Side-chain replacements in a nanobody modelled against HPr

The target was HPr, a small phosphocarrier protein of the bacterial sugar phosphotransferase system. The site lay on two of its helices and the neighbouring loops, a surface of mixed hydrophobic, polar and charged residues. All structures and effects on binding came from computation, and none was measured.

Target sequence: MRCVDLRIVNKLGLHARASSKFIQVARQFRCNIEIGVRDGELVDAKGILNLLTLAAGKGTVLTLRVNGEDEEDALEALKSIIADRFGEAE

Starting nanobody, 121 residues: QVQLVESGGGLVQPGGSLRLSCAASGISVDIIMAGWYRQAPGKQRELVARSVGTSYTAYADSVKGRFTISRDNDKSTVYLQMNSLKPEDTAVYYCNILGRVRSSGDYGKSWGQGTQVTVSS

Predicted starting complex, target first:
């Protein structure tokens, strides 16, 4: 099990398009993936409504928890998409 | 254990192009995630391009618009098309594949041995 904090860096944050891309990446992996604002409750990160409900804006620190056989690869991929601003120019 | 064979490196003039290939040897895998990394002498290995599933690709800022990662899942092969090459792209290029073996469903993560790319006048 790995648990890390990541900062949202794209201008629009976890709005519909970014959340959809996050889900598309997350669902490639077998491990359990949970996400929440720091110090908040963690929710299933493979559910689109859960991500949208977070309403995480730019600068928000999220906790990402991964647990399973491919947890390290899932973590690496999800860090990458966040650092890449979910493919958005800003 | 999945073995990867990298190819397509070499010496090229600035502005030139190369296409790198990375193929699983002797076994068929579904590609879950693939990455191309590079390491210049005395530097840390850095991510160049990543592909996850069929819909997400990411690139290092230094190669955006010049490099394209792609895959042929039926051949268990990943490619890196490198265009407009610059001397600073000189490095050993490594591929990394997380794949699911089609026959068993087992996960296999592997690295290639590396292929040298040299961009010089």
């Amino acid at each position: 099990m790995r648990c890390v904090d990541l900062r949202i860096v794209n201008k629009l944050g976890l709005h519909a398009r970014a959340s959809s891309k996050f889900i598309q990446v997350a669902r490639q992996f077998r491990c359990n993936i949970e996400i929440g604002v720091r110090d908040g409750e963690l929710v299933d990160a493979k559910g689109i409504l859960n991500l949208l409900t977070l309403a995480a804006g730019k600068g928000t620190v999220l906790t990402l928890r991964v647990n399973g056989e491919d947890e390290e690869d899932a973590l690496e991929a999800l860090k990458s998409i966040i650092a890449d601003r979910f493919g958005e120019a800003e | 254990q999945v073995q990867l064979v990298e190819s397509g490196g070499g010496l090229v003039q600035p502005g030139g192009s190369l296409r790198l290939s990375c193929a699983a040897s002797g076994i068929s895998v579904d590609i879950i995630m693939a990455g191309w990394y590079r390491q210049a002498p005395g530097k840390q290995r850095e991510l160049v391009a990543r592909s996850v599933g069929t819909s997400y690709t990411a690139y290092a800022d230094s190669v955006k618009g010049r490099f394209t990662i792609s895959r042929d899942n039926d051949k268990s092969t990943v490619y890196l098309q490198m265009n407009s090459l610059k001397p600073e792209d000189t490095a050993v290029y490594y591929c990394n594949i997380l794949g699911r073996v089609r026959s068993s469903g087992d996960y296999g993560k592997s690295w290639g041995q590396g292929t040298q790319v040299t961009v010089s006048s």

Numbering runs sequentially along each chain and follows no antibody scheme. In the starting model, the nanobody's CDR1 met target Gln28, Asp73 and Ala77. CDR2 lay across both helices, including target Val25, Glu76 and Ile81, and CDR3 reached target Phe29, Arg30, Asp70 and Asp73. In each round a script made replacements in the baseline, the best nanobody so far, and the variant was compared with it.

1. V52A with Y107F gave a predicted loss. In the baseline, Val52 of CDR2 rested against target Gln28 and Phe29, while Tyr107 of CDR3 lay against target Arg30 and hydrogen-bonded to Asp70. The variant could not be placed reliably, so neither the smaller side chain nor the missing hydroxyl could be singled out.

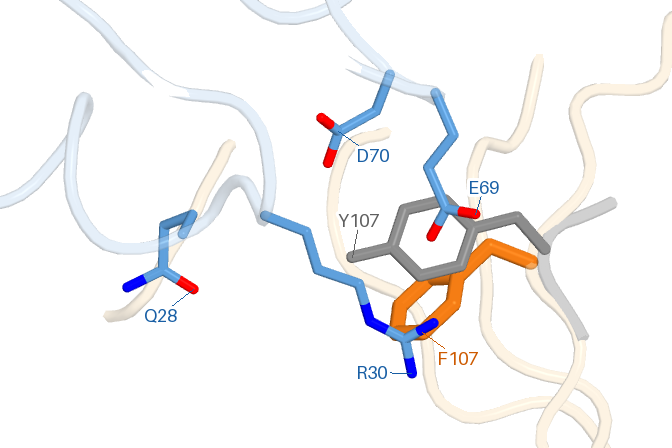
Y107F near target Arg30, Glu69 and Asp70, with the variant overlaid on the earlier pose; in the close-ups, old side chains are gray, new ones orange and target residues blue. These views use one predicted model apiece and draw its polar contacts as dashes; the description keeps to bonds found in a majority of the models.

2. Y59F left predicted binding essentially unchanged. Neither ring at this CDR2 position made a lasting contact with HPr, which probably made the hydroxyl dispensable. Binder Tyr107 lost its hydrogen bond to target Asp70 without evident cost. The starting design remained the baseline.

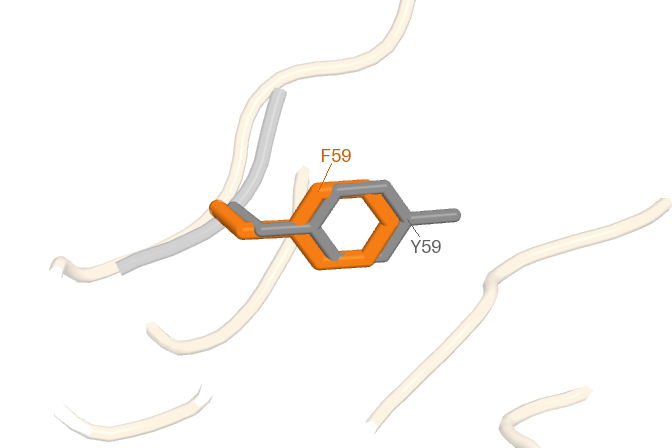
Y59F, with no target residue near enough to be drawn.

3. A58L with G108A produced a predicted gain and became the baseline. In CDR2, Ala58 had only grazed target Ser80 and Asp84, whereas leucine packed against both. CDR3 position 108 had no persistent contact before or after. Binder Val52 shifted from target Gln28 onto Val25 and Ala77, and binder Tyr56 reached target Lys21, while binder Arg50 and Leu98 lost packing against target Ser80 and Phe29, respectively. Leucine's reach was a plausible cause, although the pair was not separated.

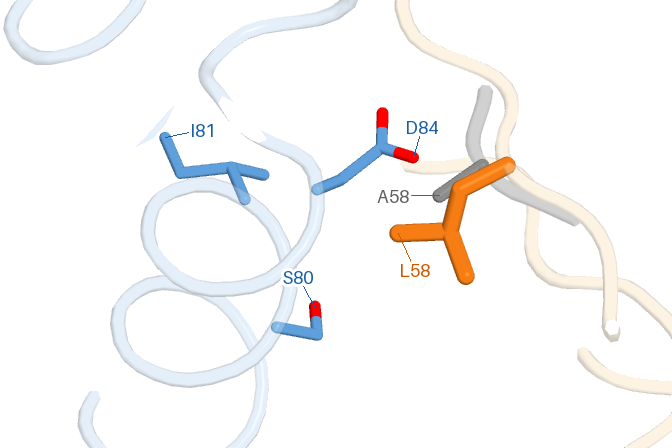
A58L beside target Ser80, Ile81 and Asp84.

4. Y56F with Y107M led to a predicted loss. Tyr56 of CDR2 had packed against target Lys21, Val25, Ile81 and Phe86, with hydrogen bonds to Asp84 and the Gly87 backbone. Phenylalanine kept the packing but formed neither bond. Methionine at binder position 107 gave up target Glu69 and Asp70, including a hydrogen bond to the latter, for Phe29. The missing polar contacts may have outweighed the nonpolar ones gained here and nearby.

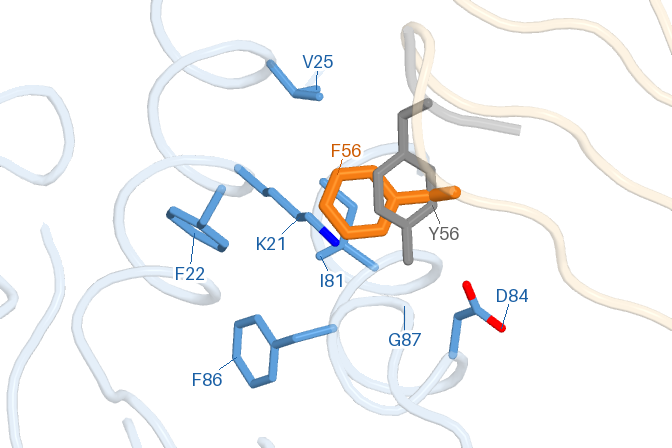
Y56F among target Lys21, Val25, Ile81, Asp84, Phe86 and Gly87.

5. For I32M with V52F, the predicted loss was large. Ile32 of CDR1 had touched target Phe29, and binder Val52 had sat against target Val25 and Ala77. No dependable pose emerged. A ring may have been too bulky for valine's place, but the methionine could also have contributed.

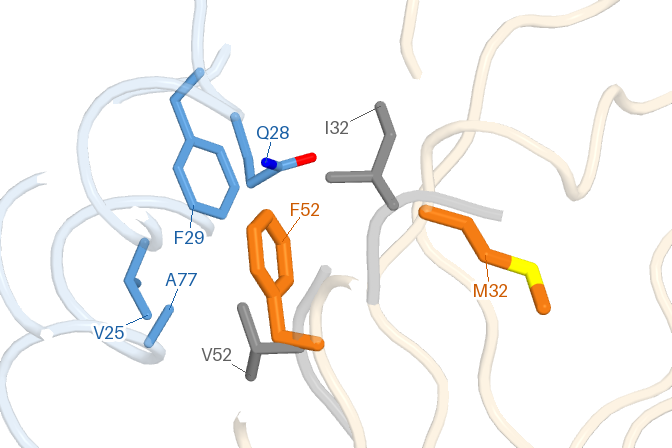
I32M and V52F near target Val25, Gln28, Phe29 and Ala77, with the variant overlaid on the earlier pose.

6. R100V with Y107H caused a large predicted loss. Arg100 of CDR3 had packed against target Arg30 despite their shared charge, and binder Tyr107 had engaged target Glu69 and Asp70. Both side chains at this loop were shortened at once, and the resulting pose was too uncertain to assign new contacts.

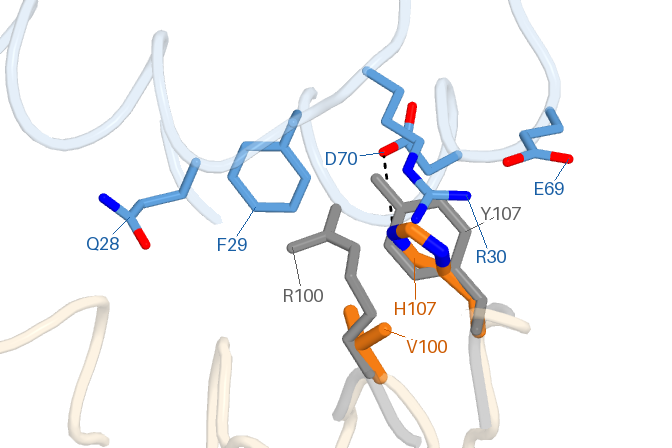
R100V and Y107H near target Arg30, Glu69 and Asp70.

7. A large predicted loss followed R100K with G105R, both in CDR3. Lysine kept a positive charge near target Arg30 but lacked arginine's packing against it. Arg105 made a backbone hydrogen bond to the same residue, which glycine had only brushed, and binder Tyr107 left target Glu69. Lost packing or the crowding of positive charges could have been responsible.

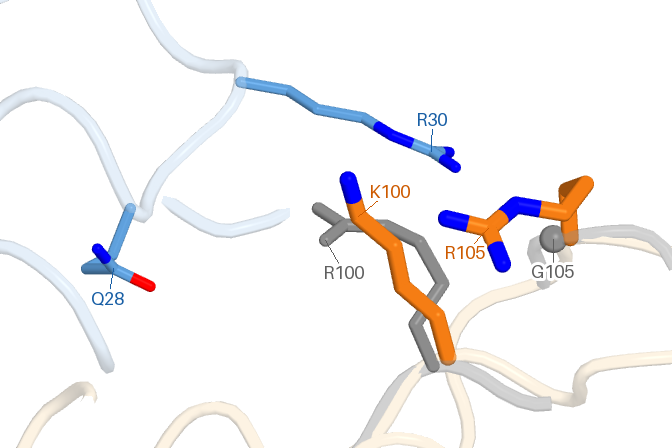
R100K and G105R beside target Gln28 and Arg30.

8. L58V alone brought a predicted loss. Binder Leu58 had packed against target Ser80 and Asp84; valine held no stable contact, and the nanobody adopted another pose. Since both residues are hydrophobic, leucine's length and shape seemed to be what mattered.

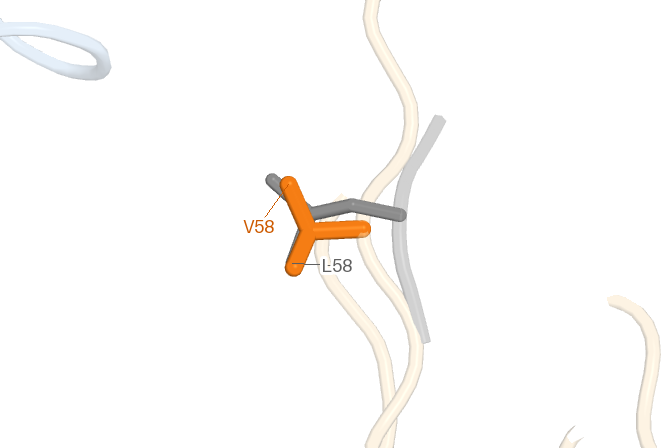
L58V, with the earlier binder overlaid on the new pose and no target residue within drawing range.

9. With L98F came a large predicted loss. Leu98 of CDR3 had rested against target Asp73. Phenylalanine instead met target Val25, Ala77 and Ile81 in a changed pose. That hydrophobic patch suits a ring chemically, but CDR2 had covered it in the baseline, so the ring apparently displaced a better arrangement.

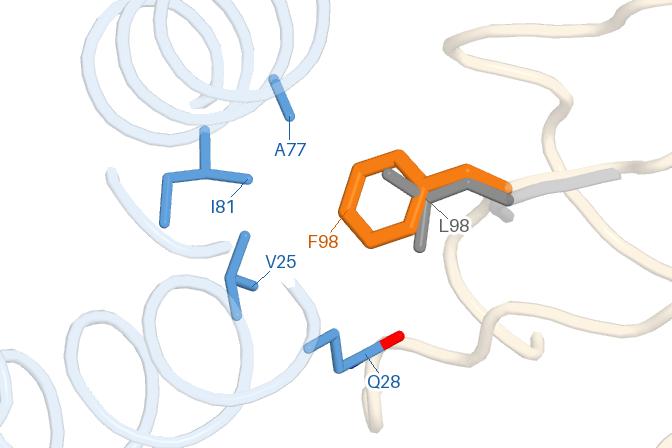
L98F with target Val25, Ala77 and Ile81, the earlier binder overlaid on the new pose.

10. R100G resulted in a large predicted loss. Glycine removed both the like-charge pairing with target Arg30 and the packing against it, and binder Leu58 lost touch with target Asp84. Arginine's contact, or its support of the CDR3 conformation, seemed to be worth more than any repulsion cost.

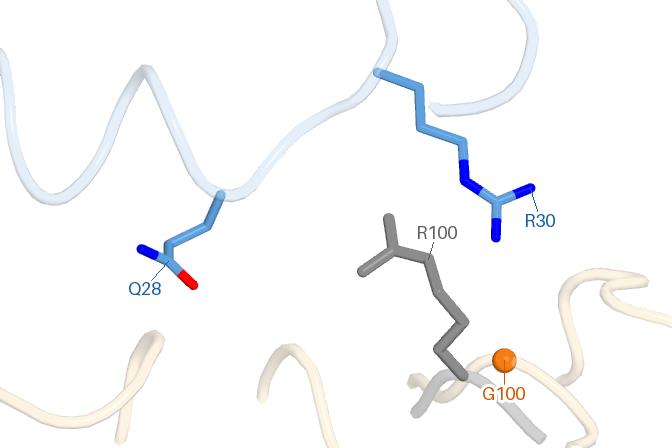
R100G near target Gln28 and Arg30.

11. V52Y with Y56V produced a large predicted loss. Binder Tyr52 kept target Val25, gave up Ala77, reached Ile81 and hydrogen-bonded to Ser80 and Asp84. Binder Val56 retained only target Lys21 and Ile81, losing Val25, Phe86 and both hydrogen bonds. Binder Arg50 also stopped packing against target Glu76, and binder Tyr107 against target Glu69. The new tyrosine apparently could not stand in for the old one.

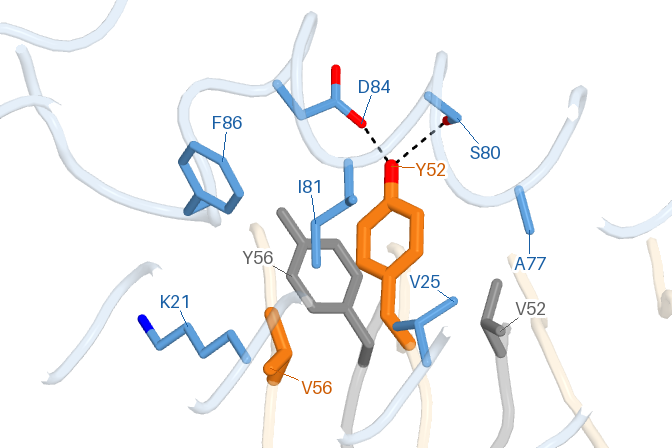
V52Y and Y56V among target Lys21, Val25, Ser80, Ile81, Asp84 and Phe86.

12. I32N with V52E gave a large predicted loss. Polar side chains replaced the binder's hydrophobic contacts with target Phe29, Val25 and Ala77, and no trustworthy pose was found. Burying a carboxylate on this patch, near acidic residues, would be expected to be costly, although its effect was not isolated.

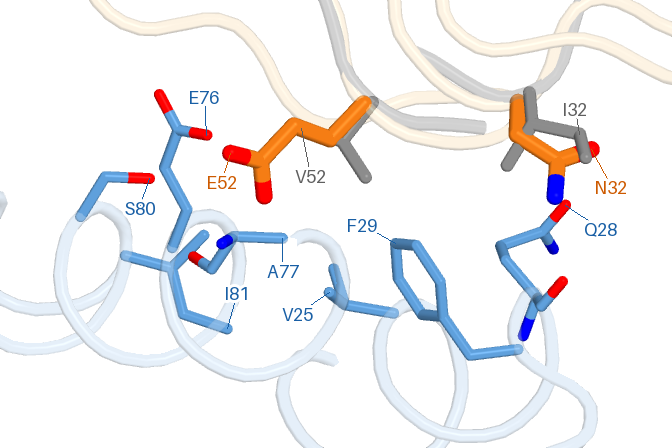
I32N and V52E near target Val25, Phe29, Glu76 and Ala77, with the variant overlaid on the earlier pose.

13. The outcome of S55M was a predicted loss. Serine and methionine at this CDR2 position each made only marginal contact with target Gln24, so the contacts did not explain the result.

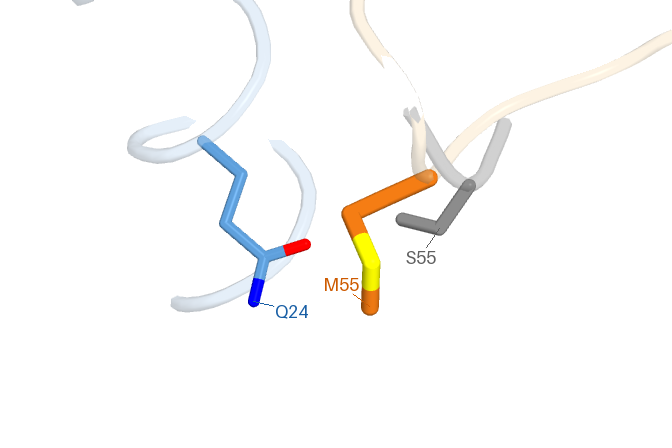
S55M beside target Gln24.

14. L58T with R100H led to a large predicted loss. Binder His100 packed against target Arg30 and hydrogen-bonded to it, but binder Thr58 only skimmed target Ser80 and Asp84. Binder Val52 also lost target Ala77, and binder Tyr56 lost target Lys21 and Phe86. Loosening across CDR2 may have outweighed the new bond.

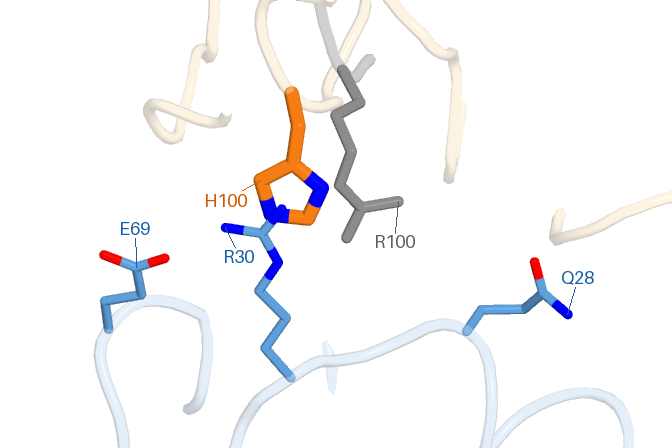
R100H near target Gln28, Arg30 and Glu69.

15. A predicted loss accompanied K109S. Lys109 of CDR3 had packed against target Asp73 and formed a salt bridge with it. Serine, short and uncharged, hydrogen-bonded to target Gln28 in a different pose, suggesting that the lysine had helped to position the nanobody.

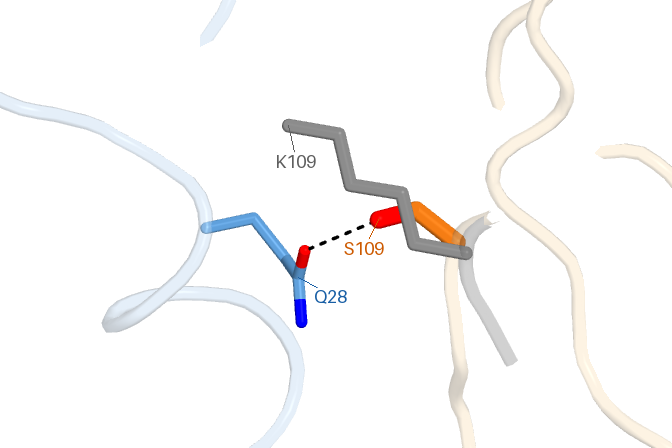
K109S beside target Gln28, with the earlier binder overlaid on the new pose.

16. T54P gave a predicted gain and was carried into the baseline. Thr54 of CDR2 had no lasting contact with HPr, and proline only brushed target Gln28. So light a contact explained little; proline restricts the backbone and may have steadied the loop.

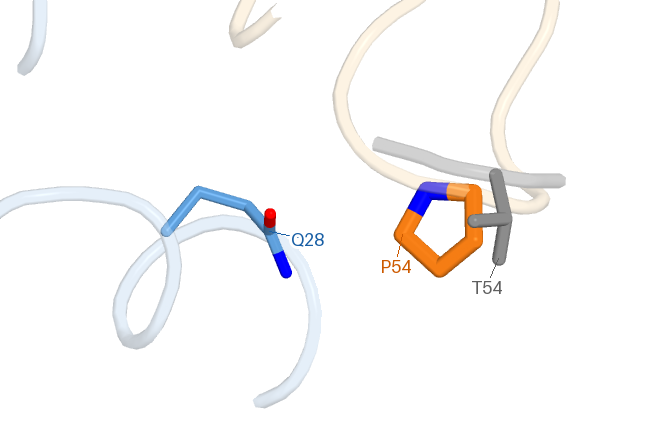
T54P beside target Gln28.

17. For Y56T with T57Y, a large loss was predicted. Binder Thr56 packed only against target Ile81 and Asp84, without tyrosine's hydrogen bonds or its reach to Lys21, Val25 and Phe86. Binder Tyr57 added a backbone hydrogen bond to target Asp84, which threonine had scarcely touched, and contacts elsewhere were reshuffled. A ring one position along did not appear to compensate.

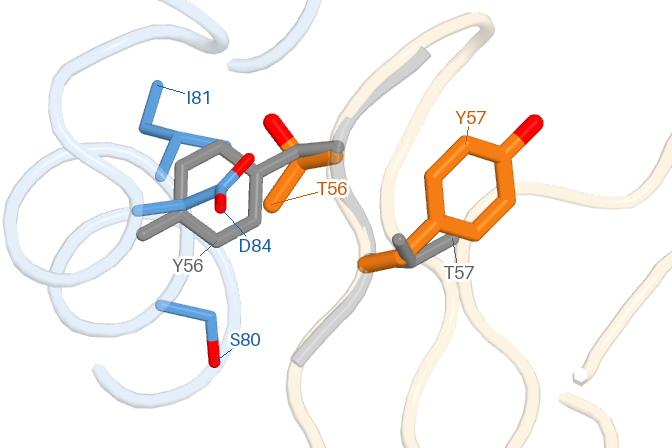
Y56T and T57Y near target Ser80, Ile81 and Asp84, with the earlier binder overlaid on the new pose.

18. L58G with K109R caused a large predicted loss. Glycine abandoned binder Leu58's packing against target Ser80, Ile81 and Asp84. In an altered pose, binder Arg109 lay against target Gln28 and hydrogen-bonded to its backbone, leaving lysine's salt bridge to Asp73 unmade. Either change could have moved the nanobody.

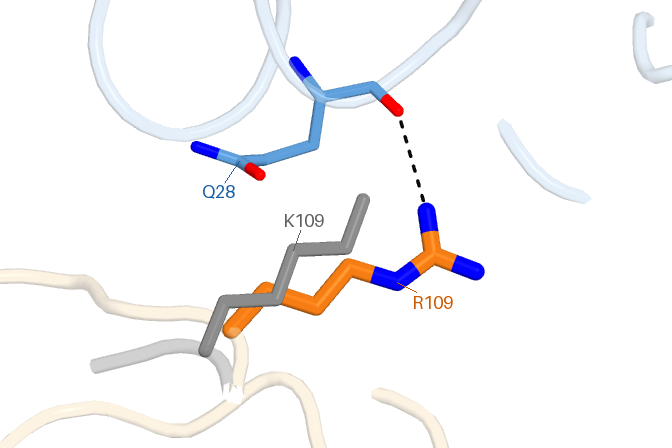
K109R beside target Gln28, with the earlier binder overlaid on the new pose.

19. G53S with L98K yielded a predicted gain and became the baseline. Binder Lys98 kept leucine's packing against target Asp73 and added salt bridges to Asp73 and Glu76. Ser53 of CDR2 grazed target Val25 as well as Gln28, which glycine had brushed. Binder Ile32 gained target Gln28, and binder Val52 traded target Phe29 for Ile81 and a backbone hydrogen bond to Gln28. Binder Arg50 lost its hydrogen bond to target Ser80, and binder Tyr56 left target Val25. Charge pairing was a likely source of the gain, though lysine was not tested alone.

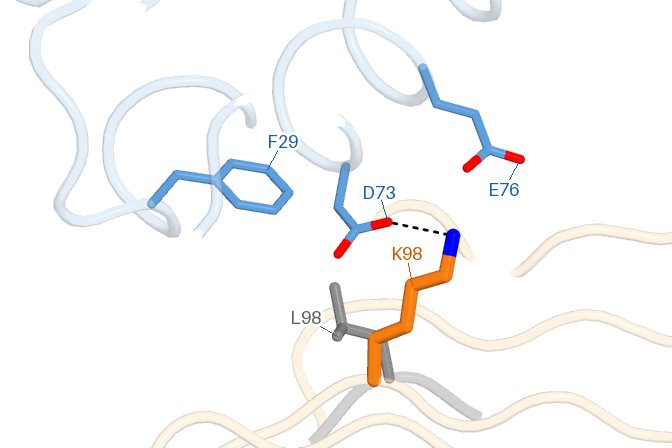
L98K near target Phe29, Asp73 and Glu76.

The round 19 design was the best overall, carrying G53S, T54P, A58L, L98K and G108A. It showed a large predicted gain over the starting nanobody, and its interface was modelled with confidence.

Final sequence: QVQLVESGGGLVQPGGSLRLSCAASGISVDIIMAGWYRQAPGKQRELVARSVSPSYTLYADSVKGRFTISRDNDKSTVYLQMNSLKPEDTAVYYCNIKGRVRSSGDYAKSWGQGTQVTVSS

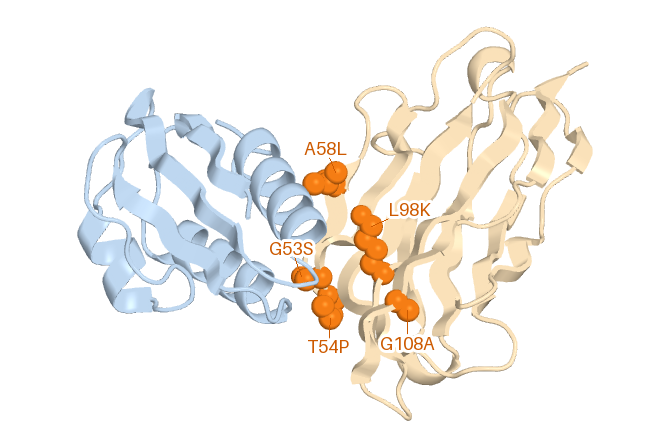
The whole final complex, with HPr pale blue, the nanobody pale orange and side chains that differ from the start as orange spheres.

The predictions favored a binder that covered HPr's hydrophobic patch and paired positive charges with the acidic residues beside it. On the patch, this meant a compact hydrophobic Val52 against target Val25, Ala77 and Ile81, flanked by binder Ile32 on target Phe29 and binder Met33 on target Ala77. Binder Tyr56 supplied a ring for target Lys21, Ile81 and Phe86 and hydrogen bonds to Asp84 and the Gly87 backbone. Binder Leu58 had the length to reach target Ser80 and Asp84, and proline was preferred to threonine at binder position 54.

On the acidic side, the favored arrangement had binder Arg50, Lys98 and Lys109 forming salt bridges with target Asp73 and Glu76. Binder Tyr107 packed against target Asp70 and hydrogen-bonded to Asp73, while binder Arg100 lay against target Arg30 and, in the final model, formed a salt bridge with Asp70.

Single replacements in the binder argued against valine at 58, phenylalanine at 98, glycine at 100, serine at 109 and methionine at 55. Every variant that altered binder Val52, Tyr56 or Tyr107 also gave a predicted loss, but each carried a second replacement, so the case for keeping those residues was less direct.